Nanobody substitutions against a Hyphomicrobiales HEPN domain-containing protein

The nanobody covered a mostly helical surface of its target, a HEPN domain-containing protein from Hyphomicrobiales, where nonpolar side chains lay alongside several acidic ones. All structures and binding effects described here were computational predictions, with no experimental measurements behind them.

Target sequence, possibly one domain of the protein: MTLERNTLQAIAGAKLRDAELLFQNQRYSNAYYLFGYAAEIAIKSRISRLFQPDTIPDKKFVQDVYSHDLNRLIALAGLFSDLTQSRTASPIFDGHWSAVSDWNEASRYDMIDVFEATAMRNAMVDEEQGIFRWLQERW

Starting nanobody: EVQLVESGGGLVQPGRSLTLSCAASGFTVLNYRMGWYRQAPGKQRELVAAIIVVGAIAADSVKGRFTISRDNAKNSIYLQMNSLRPEDTALYYCAAFRGRRSKYEYWGQGTQVTVSS

The predicted pose of the binder on its target:
């Protein structure tokens, strides 16, 4: 399935809202998983800007796009320098990124308690230093 | 190296208050998910309250009575325990977590809280 950038952005937003609903209903493992997935899709929407028309993408680039490792995806999106600057400037942002970047798709098999789910939720949606807003500003 | 040192426990009468302190060294408390856990004799260790980078939670059994807070300048967390009950009697531990599946997991040695007449 081929998805366009603005569709990925809409899906990321929808996943974030769905995760919040699950969290409010104490479905912590599912909320945790969808919060992380929202971050992954948000990063991939920016990566979609890097595909060039009329070229064959590098094989490693294509393989890396399907990664579920958020640090790898940030690097592929060209955001590693921006992320490092934000982490250095704000210990709060640094802690939020640490919590979010622990996620990968295998987390769907994890039993997640309220403590870990709350850390993920707050890292993603913090009004001042939230990871999702940071990604929205750069997607 | 990494240490968590609890203090402030003691014997108190029901209805009174205590403040527990946990001083951290070897890491910055703001960067860790931190919490207070307790273990009564013969029972499993349970979460009492936790503080994360932004936000805090408390167990239902202590909600409204116990408050966790953080002082970044002193690299410490606190547990304010109000309206203490005999069932709050336990050994209280400070803990810090960072990384997947508690890869960086540190515990203090505990401070005893006894609520009795």
């Amino acid at each position: 399935m081929t998805l366009e950038r603005n569709t990925l952005q809409a899906i990321a937003g929808a996943k974030l809202r769905d995760a919040e609903l699950l969290f409010q209903n104490q479905r912590y493992s599912n909320a945790y998983y969808l919060f992380g997935y929202a971050a992954e899709i948000a990063i991939k929407s920016r990566i979609s800007r890097l595909f060039q028309p009329d070229t064959i993408p590098d094989k490693k680039f294509v393989q890396d796009v399907y990664s579920h490792d958020l640090n790898r995806l940030i690097a592929l999106a060209g955001l590693f320098s921006d992320l490092t600057q934000s982490r250095t400037a704000s210990p709060i942002f640094d802690g939020h990124w640490s919590a979010v970047s622990d996620w990968n798709e295998a987390s769907r098999y994890d039993m997640i308690d309220v403590f870990e789910a709350t850390a993920m939720r707050n890292a993603m949606v913090d009004e001042e230093q939230g990871i999702f807003r940071w990604l929205q500003e750069r997607w | 190296e990494v240490q968590l040192v609890e203090s402030g426990g003691g014997l108190v009468q029901p209805g009174r208050s205590l403040t527990l302190s946990c001083a951290a060294s070897g890491f910055t408390v703001l960067n860790y998910r931190m919490g207070w856990y307790r273990q009564a004799p013969g029972k499993q260790r349970e979460l009492v309250a936790a503080i994360i980078v932004v936000g805090a939670i408390a167990a239902d059994s202590v909600k409204g009575r116990f408050t966790i807070s953080r002082d970044n300048a002193k690299n410490s967390i606190y547990l304010q325990m109000n309206s203490l009950r005999p069932e709050d009697t336990a050994l209280y531990y400070c803990a810090a977590f960072r990384g997947r599946r508690s890869k960086y997991e540190y515990w203090g040695q505990g401070t005893q809280v006894t609520v009795s007449s």

Residues are numbered sequentially along each chain rather than by an antibody convention. Each mutant was built from and compared with the best design so far, called the parent.

I57N replaced the binder's Ile57, a CDR2 residue that rested against the target's Val114 and Phe115. The mutant was predicted to be a worse binder. It could not be placed reliably on the target, so its contacts were unknown, but a polar amide was probably a poor partner for those two hydrophobic side chains.

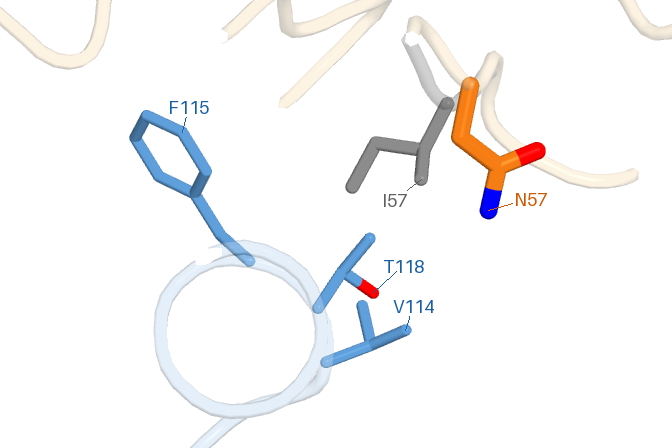
I57N is laid onto the parent's pose near target Val114, Phe115 and Thr118, with the old side chain gray, the new one orange and target residues blue. These views use one predicted model apiece and draw its polar contacts as dashes; the text goes by what most predictions agree on, which may be fewer bonds.

G99L added a side chain in CDR3, where the binder's Gly99 only grazed the target's Asp102. With leucine in the sequence, predicted affinity was lower. No dependable binding arrangement emerged. The loop may have needed glycine's flexibility, or lacked room for leucine.

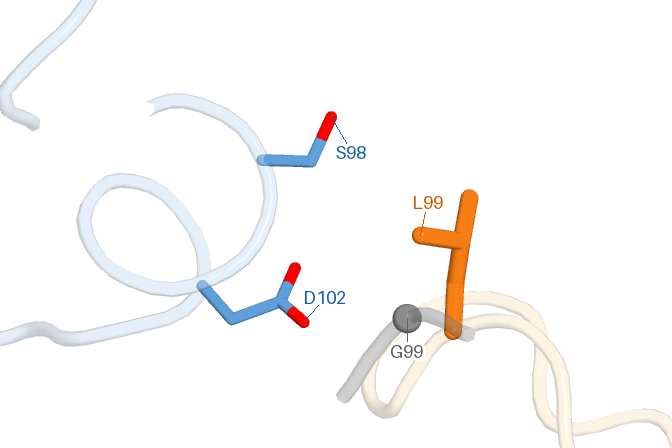
G99L is shown with target Ser98 and Asp102.

G55K in CDR2 was paired with R100A in CDR3. The binder's Gly55 had brushed the target's Asn122, while its Arg100 lay against target Asp102, hydrogen-bonded to Ser107 and formed a salt bridge with Asp110. The pair was predicted to destabilize the complex, and the mutant's position was uncertain. Removing arginine from an acidic patch was a plausible cause, although the lysine could also have contributed.

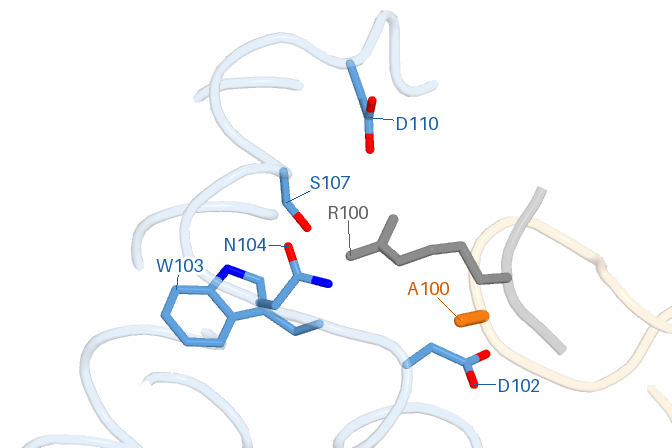
R100A is shown with target Asp102, Ser107 and Asp110.

N31K and G55T changed two lightly engaged binder residues: Asn31 in CDR1 skimmed the target's Pro91, Asp94 and Gly95, and Gly55 skimmed its Asn122. The prediction placed this mutant above the parent, and both substitutions were carried forward. Lys31 formed a salt bridge with target Asp94. Thr55 fitted against target Phe115, Thr118 and Ala119 and hydrogen-bonded to Asn122, which lost its bond to the backbone of binder Val54. The binder's Arg33 also gained a salt bridge to target Glu116. Lysine's charge and threonine's combination of methyl and hydroxyl both seemed suited to their surroundings, but their contributions could not be separated.

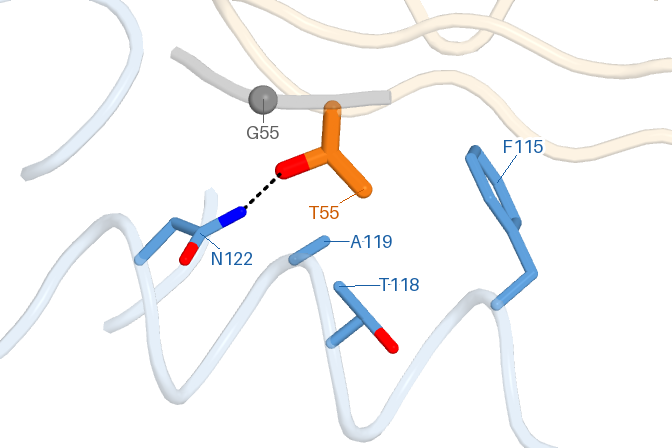
G55T is shown with target Phe115, Thr118, Ala119 and Asn122.

T55I and R101L replaced that threonine, with its bond to target Asn122, and the binder's Arg101 in CDR3, which in this parent held target Asp102 through a salt bridge and a hydrogen bond to its backbone. The modelled binder became far less sticky toward the target. No trustworthy complex was obtained. Both substitutions removed polar groups that had partners, so either could have been responsible.

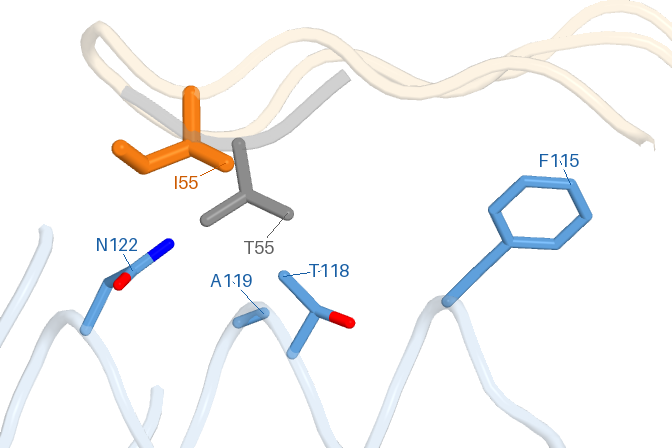
T55I is shown with target Phe115, Thr118, Ala119 and Asn122.

R33G removed the CDR1 side chain that formed salt bridges with the target's Asp102 and Glu116. The computed verdict was a worse binder. Gly33 made no lasting contact, and binder Thr55 lost touch with target Phe115, although Ile52 reached target Ala119. As a lone substitution, it showed that Arg33 mattered to the prediction, most likely by pairing with the two carboxylates.

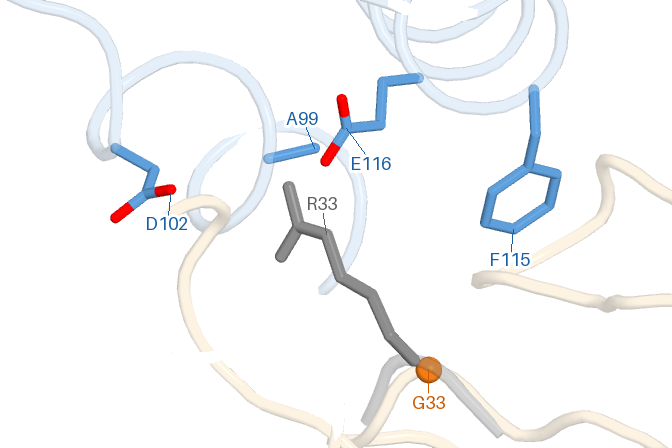
R33G is shown with target Ala99, Asp102, Phe115 and Glu116.

L30I and R33S were combined in CDR1, where Leu30 leaned on target Pro91 and Arg33 bridged the same two acids. Once both were present, expected affinity was lower. The binder shifted, Ile30 met target Ile92 instead, and Ser33 found no steady partner. The binder's Val53 and Val54 both came away from Ile92. The missing salt bridges probably contributed, as with glycine, leaving the effect of L30I unresolved.

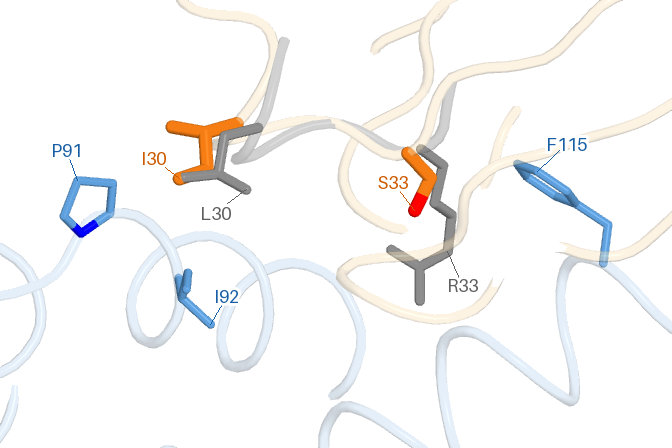
R33S and L30I are shown with target Pro91, Ile92 and Phe115, with the parent laid onto the new pose.

R100Y and R101F exchanged two CDR3 arginines for aromatic residues. Arg100 had salt bridges to target Asp102 and Asp110, hydrogen bonds to Tyr32 and Ser107, and contact with Glu116; Arg101 also paired with Asp102. The modelled outcome was a less stable complex. Tyr100 lay against target Asn104 and Ala106, and Phe101 against Asp110. The rings found surface to touch, but apparently could not make up for the lost charge pairing.

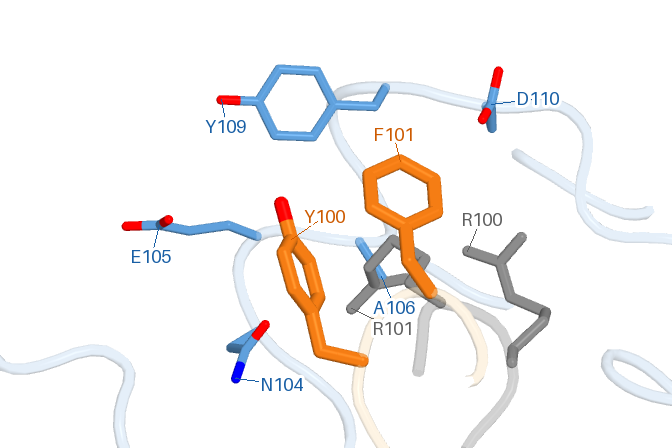
R100Y and R101F are shown with target Asn104, Ala106 and Asp110, with the parent laid onto the new pose.

V53A and T55N altered CDR2, where Val53 covered the target's Ile92, Gly95 and His96, and Thr55 met its Phe115, Thr118, Ala119 and Asn122. In predicted binding, the mutant fell below the parent. Ala53 scarcely reached His96. Asn55 kept the Thr118 contact and the Asn122 hydrogen bond but lost Phe115 and Ala119. Reduced nonpolar contact at one or both positions was the likely cost.

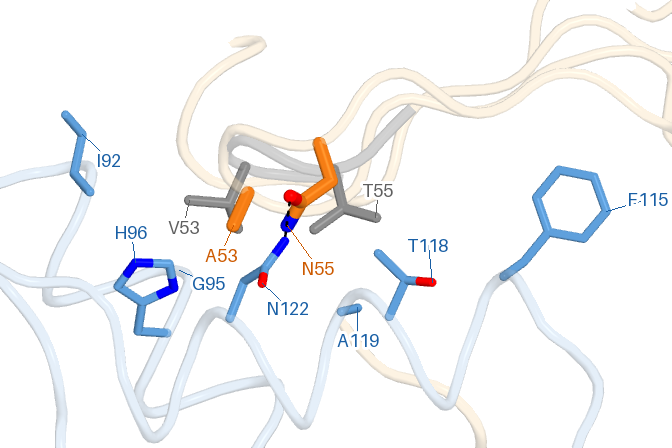
T55N and V53A are shown with target Ile92, His96, Thr118 and Asn122.

T55D and R101Y changed the binder threonine beside target Phe115 and Asn122, along with an arginine paired with target Asp102. Together they were predicted to make the binder much less sticky. The mutant had no reliable placement to explain this. A carboxylate against a partly nonpolar patch could have been costly, as could losing a positive charge beside an acid.

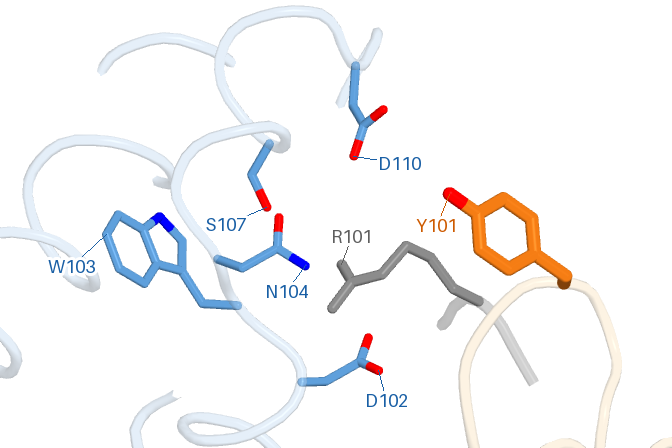
R101Y is laid onto the parent's pose near target Asp102, Asn104 and Asp110.

F97T replaced the binder's Phe97, a CDR3 residue with no persistent target contact. This was predicted to be a better binder, and it became the parent. Thr97 made no steady contact either, but the nanobody repositioned. Its Leu47 met target Phe115 and its Ile52 met Glu116 and Ala119, while its Leu30 left target Pro91 and its Val53 left Ile92 and His96. These exchanges did not clearly explain the gain, which may have arisen indirectly through loop shape.

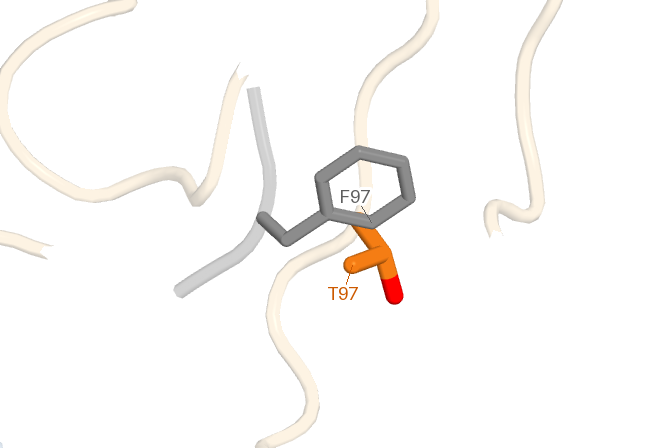
F97T is shown with no target residue close enough to draw.

K103R exchanged one positive side chain for another in CDR3, where Lys103 had no regular partner on the target. With arginine in place, predicted affinity was about the same, and the parent was retained. Arg103 also stayed unengaged, consistent with a conservative change outside the interface.

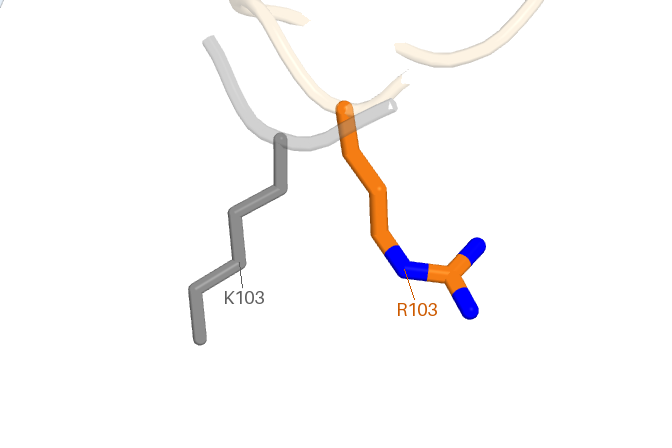
K103R is shown with no target residue near enough to include.

I52Y and A58E came together in CDR2. Ile52 had contacted the target's Phe115, Glu116 and Ala119, while Ala58 only just reached Phe115. The pair was computed to stabilize the complex, and both substitutions were kept. Tyr52 settled against target Ala99 and Phe115, whereas Glu58 had no stable contact. The binder moved again, returning its Leu30 to target Pro91 and its Val53 to Ile92 and His96, while giving up contacts that included Leu47 with Phe115. The larger ring may have seated CDR2 better across the helices.

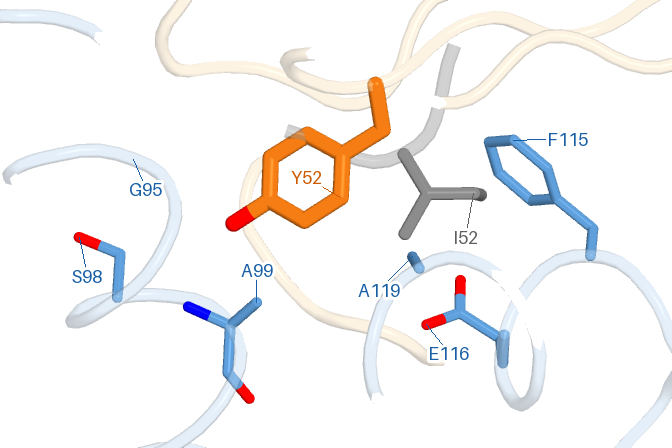
I52Y is shown with target Ala99, Phe115, Glu116 and Ala119.

Y52I took the binder's tyrosine away from target Ala99 and Phe115 while leaving Glu58 in place. The calculation put this mutant below the parent. Ile52 returned to target Phe115, Glu116 and Ala119, and the shifted binder lost the restored Leu30 and Val53 contacts. This reversal isolated the tyrosine's benefit and suggested that it worked partly by positioning its neighbours.

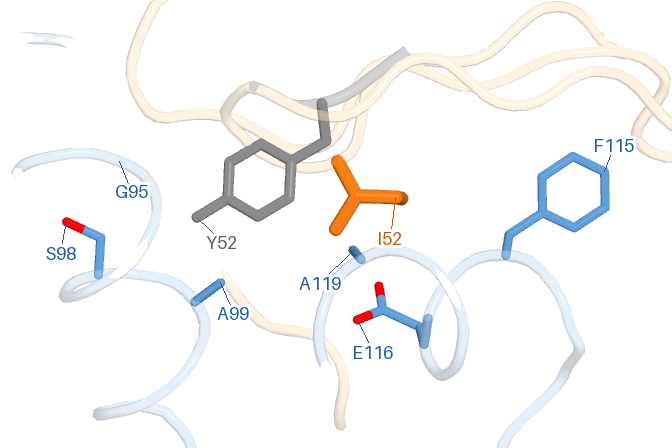
Y52I is shown with target Ala99, Phe115, Glu116 and Ala119.

R33G and Y52A cut back both the binder arginine that bridged target Asp102 and Glu116 and the tyrosine on target Ala99 and Phe115. The resulting binder was expected to be far less sticky. Neither small residue held a contact. The nanobody shifted, its Val54 left target His96 and Asn122, and new hydrogen bonds from its Arg101 to target Asp102 and Asn104 did not compensate. Each position had suffered when changed alone, so both losses probably counted.

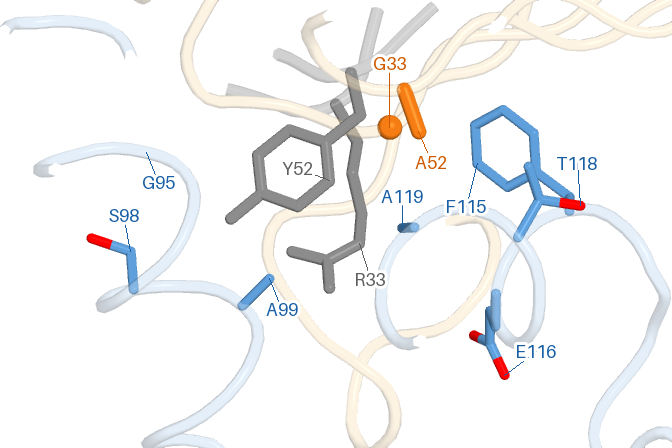
Y52A and R33G are shown with target Ala99, Phe115 and Glu116.

L30R and V53A changed the binder's Leu30, which lay on target Pro91 and Ile92, and its Val53, which covered target Ile92, Gly95 and His96. The prediction was a far worse binder. In a shifted complex, Arg30 paired with target Asp94 but sat near the like charge of Arg87, and Ala53 retained only Gly95. The binder's Lys31 lost its salt bridge to Asp94, and its Arg33 lost the one to Asp102. The pair seemed to sacrifice hydrophobic contact for a salt bridge that merely displaced an existing one.

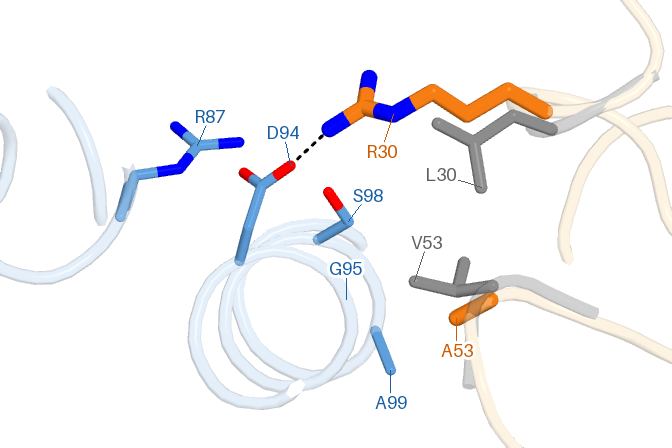
V53A and L30R are shown with target Arg87, Asp94 and Gly95, with the parent laid onto the new pose.

The best design overall carried N31K, I52Y, G55T, A58E and F97T. It was predicted to bind far better than the start, with moderate confidence in the modelled interface.

Final nanobody: EVQLVESGGGLVQPGRSLTLSCAASGFTVLKYRMGWYRQAPGKQRELVAAIYVVTAIEADSVKGRFTISRDNAKNSIYLQMNSLRPEDTALYYCAATRGRRSKYEYWGQGTQVTVSS

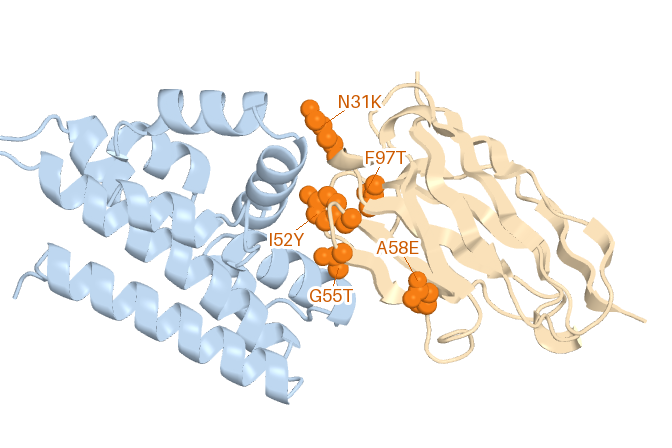
The final complex is shown with the target pale blue, the binder pale orange and the side chains that differ from the start as orange spheres.

On this target, the predictions favored nonpolar coverage of the helices, with positive charges facing the nearby acids. Binder Leu30, Val53 and Val54 covered the patch around target Ile92, while Ala50, Tyr52, Thr55 and Ile57 gathered around target Phe115. Single substitutions supported tyrosine over isoleucine at binder position 52, isoleucine over asparagine at 57 and, away from direct contact, threonine over phenylalanine at 97. Threonine at 55 offered both packing and a hydrogen bond to target Asn122, although that position was only ever changed alongside another.

The favored charges were binder Lys31 against target Asp94, Arg33 between Asp102 and Glu116, and Arg100 against Asp110, with the clearest evidence for Arg33. The predictions argued against removing that arginine or putting leucine in place of binder Gly99. On the less direct evidence of paired substitutions, they also discouraged shortening Val53, placing a charge at binder position 30 or 55, and replacing Arg100 or Arg101 with uncharged side chains.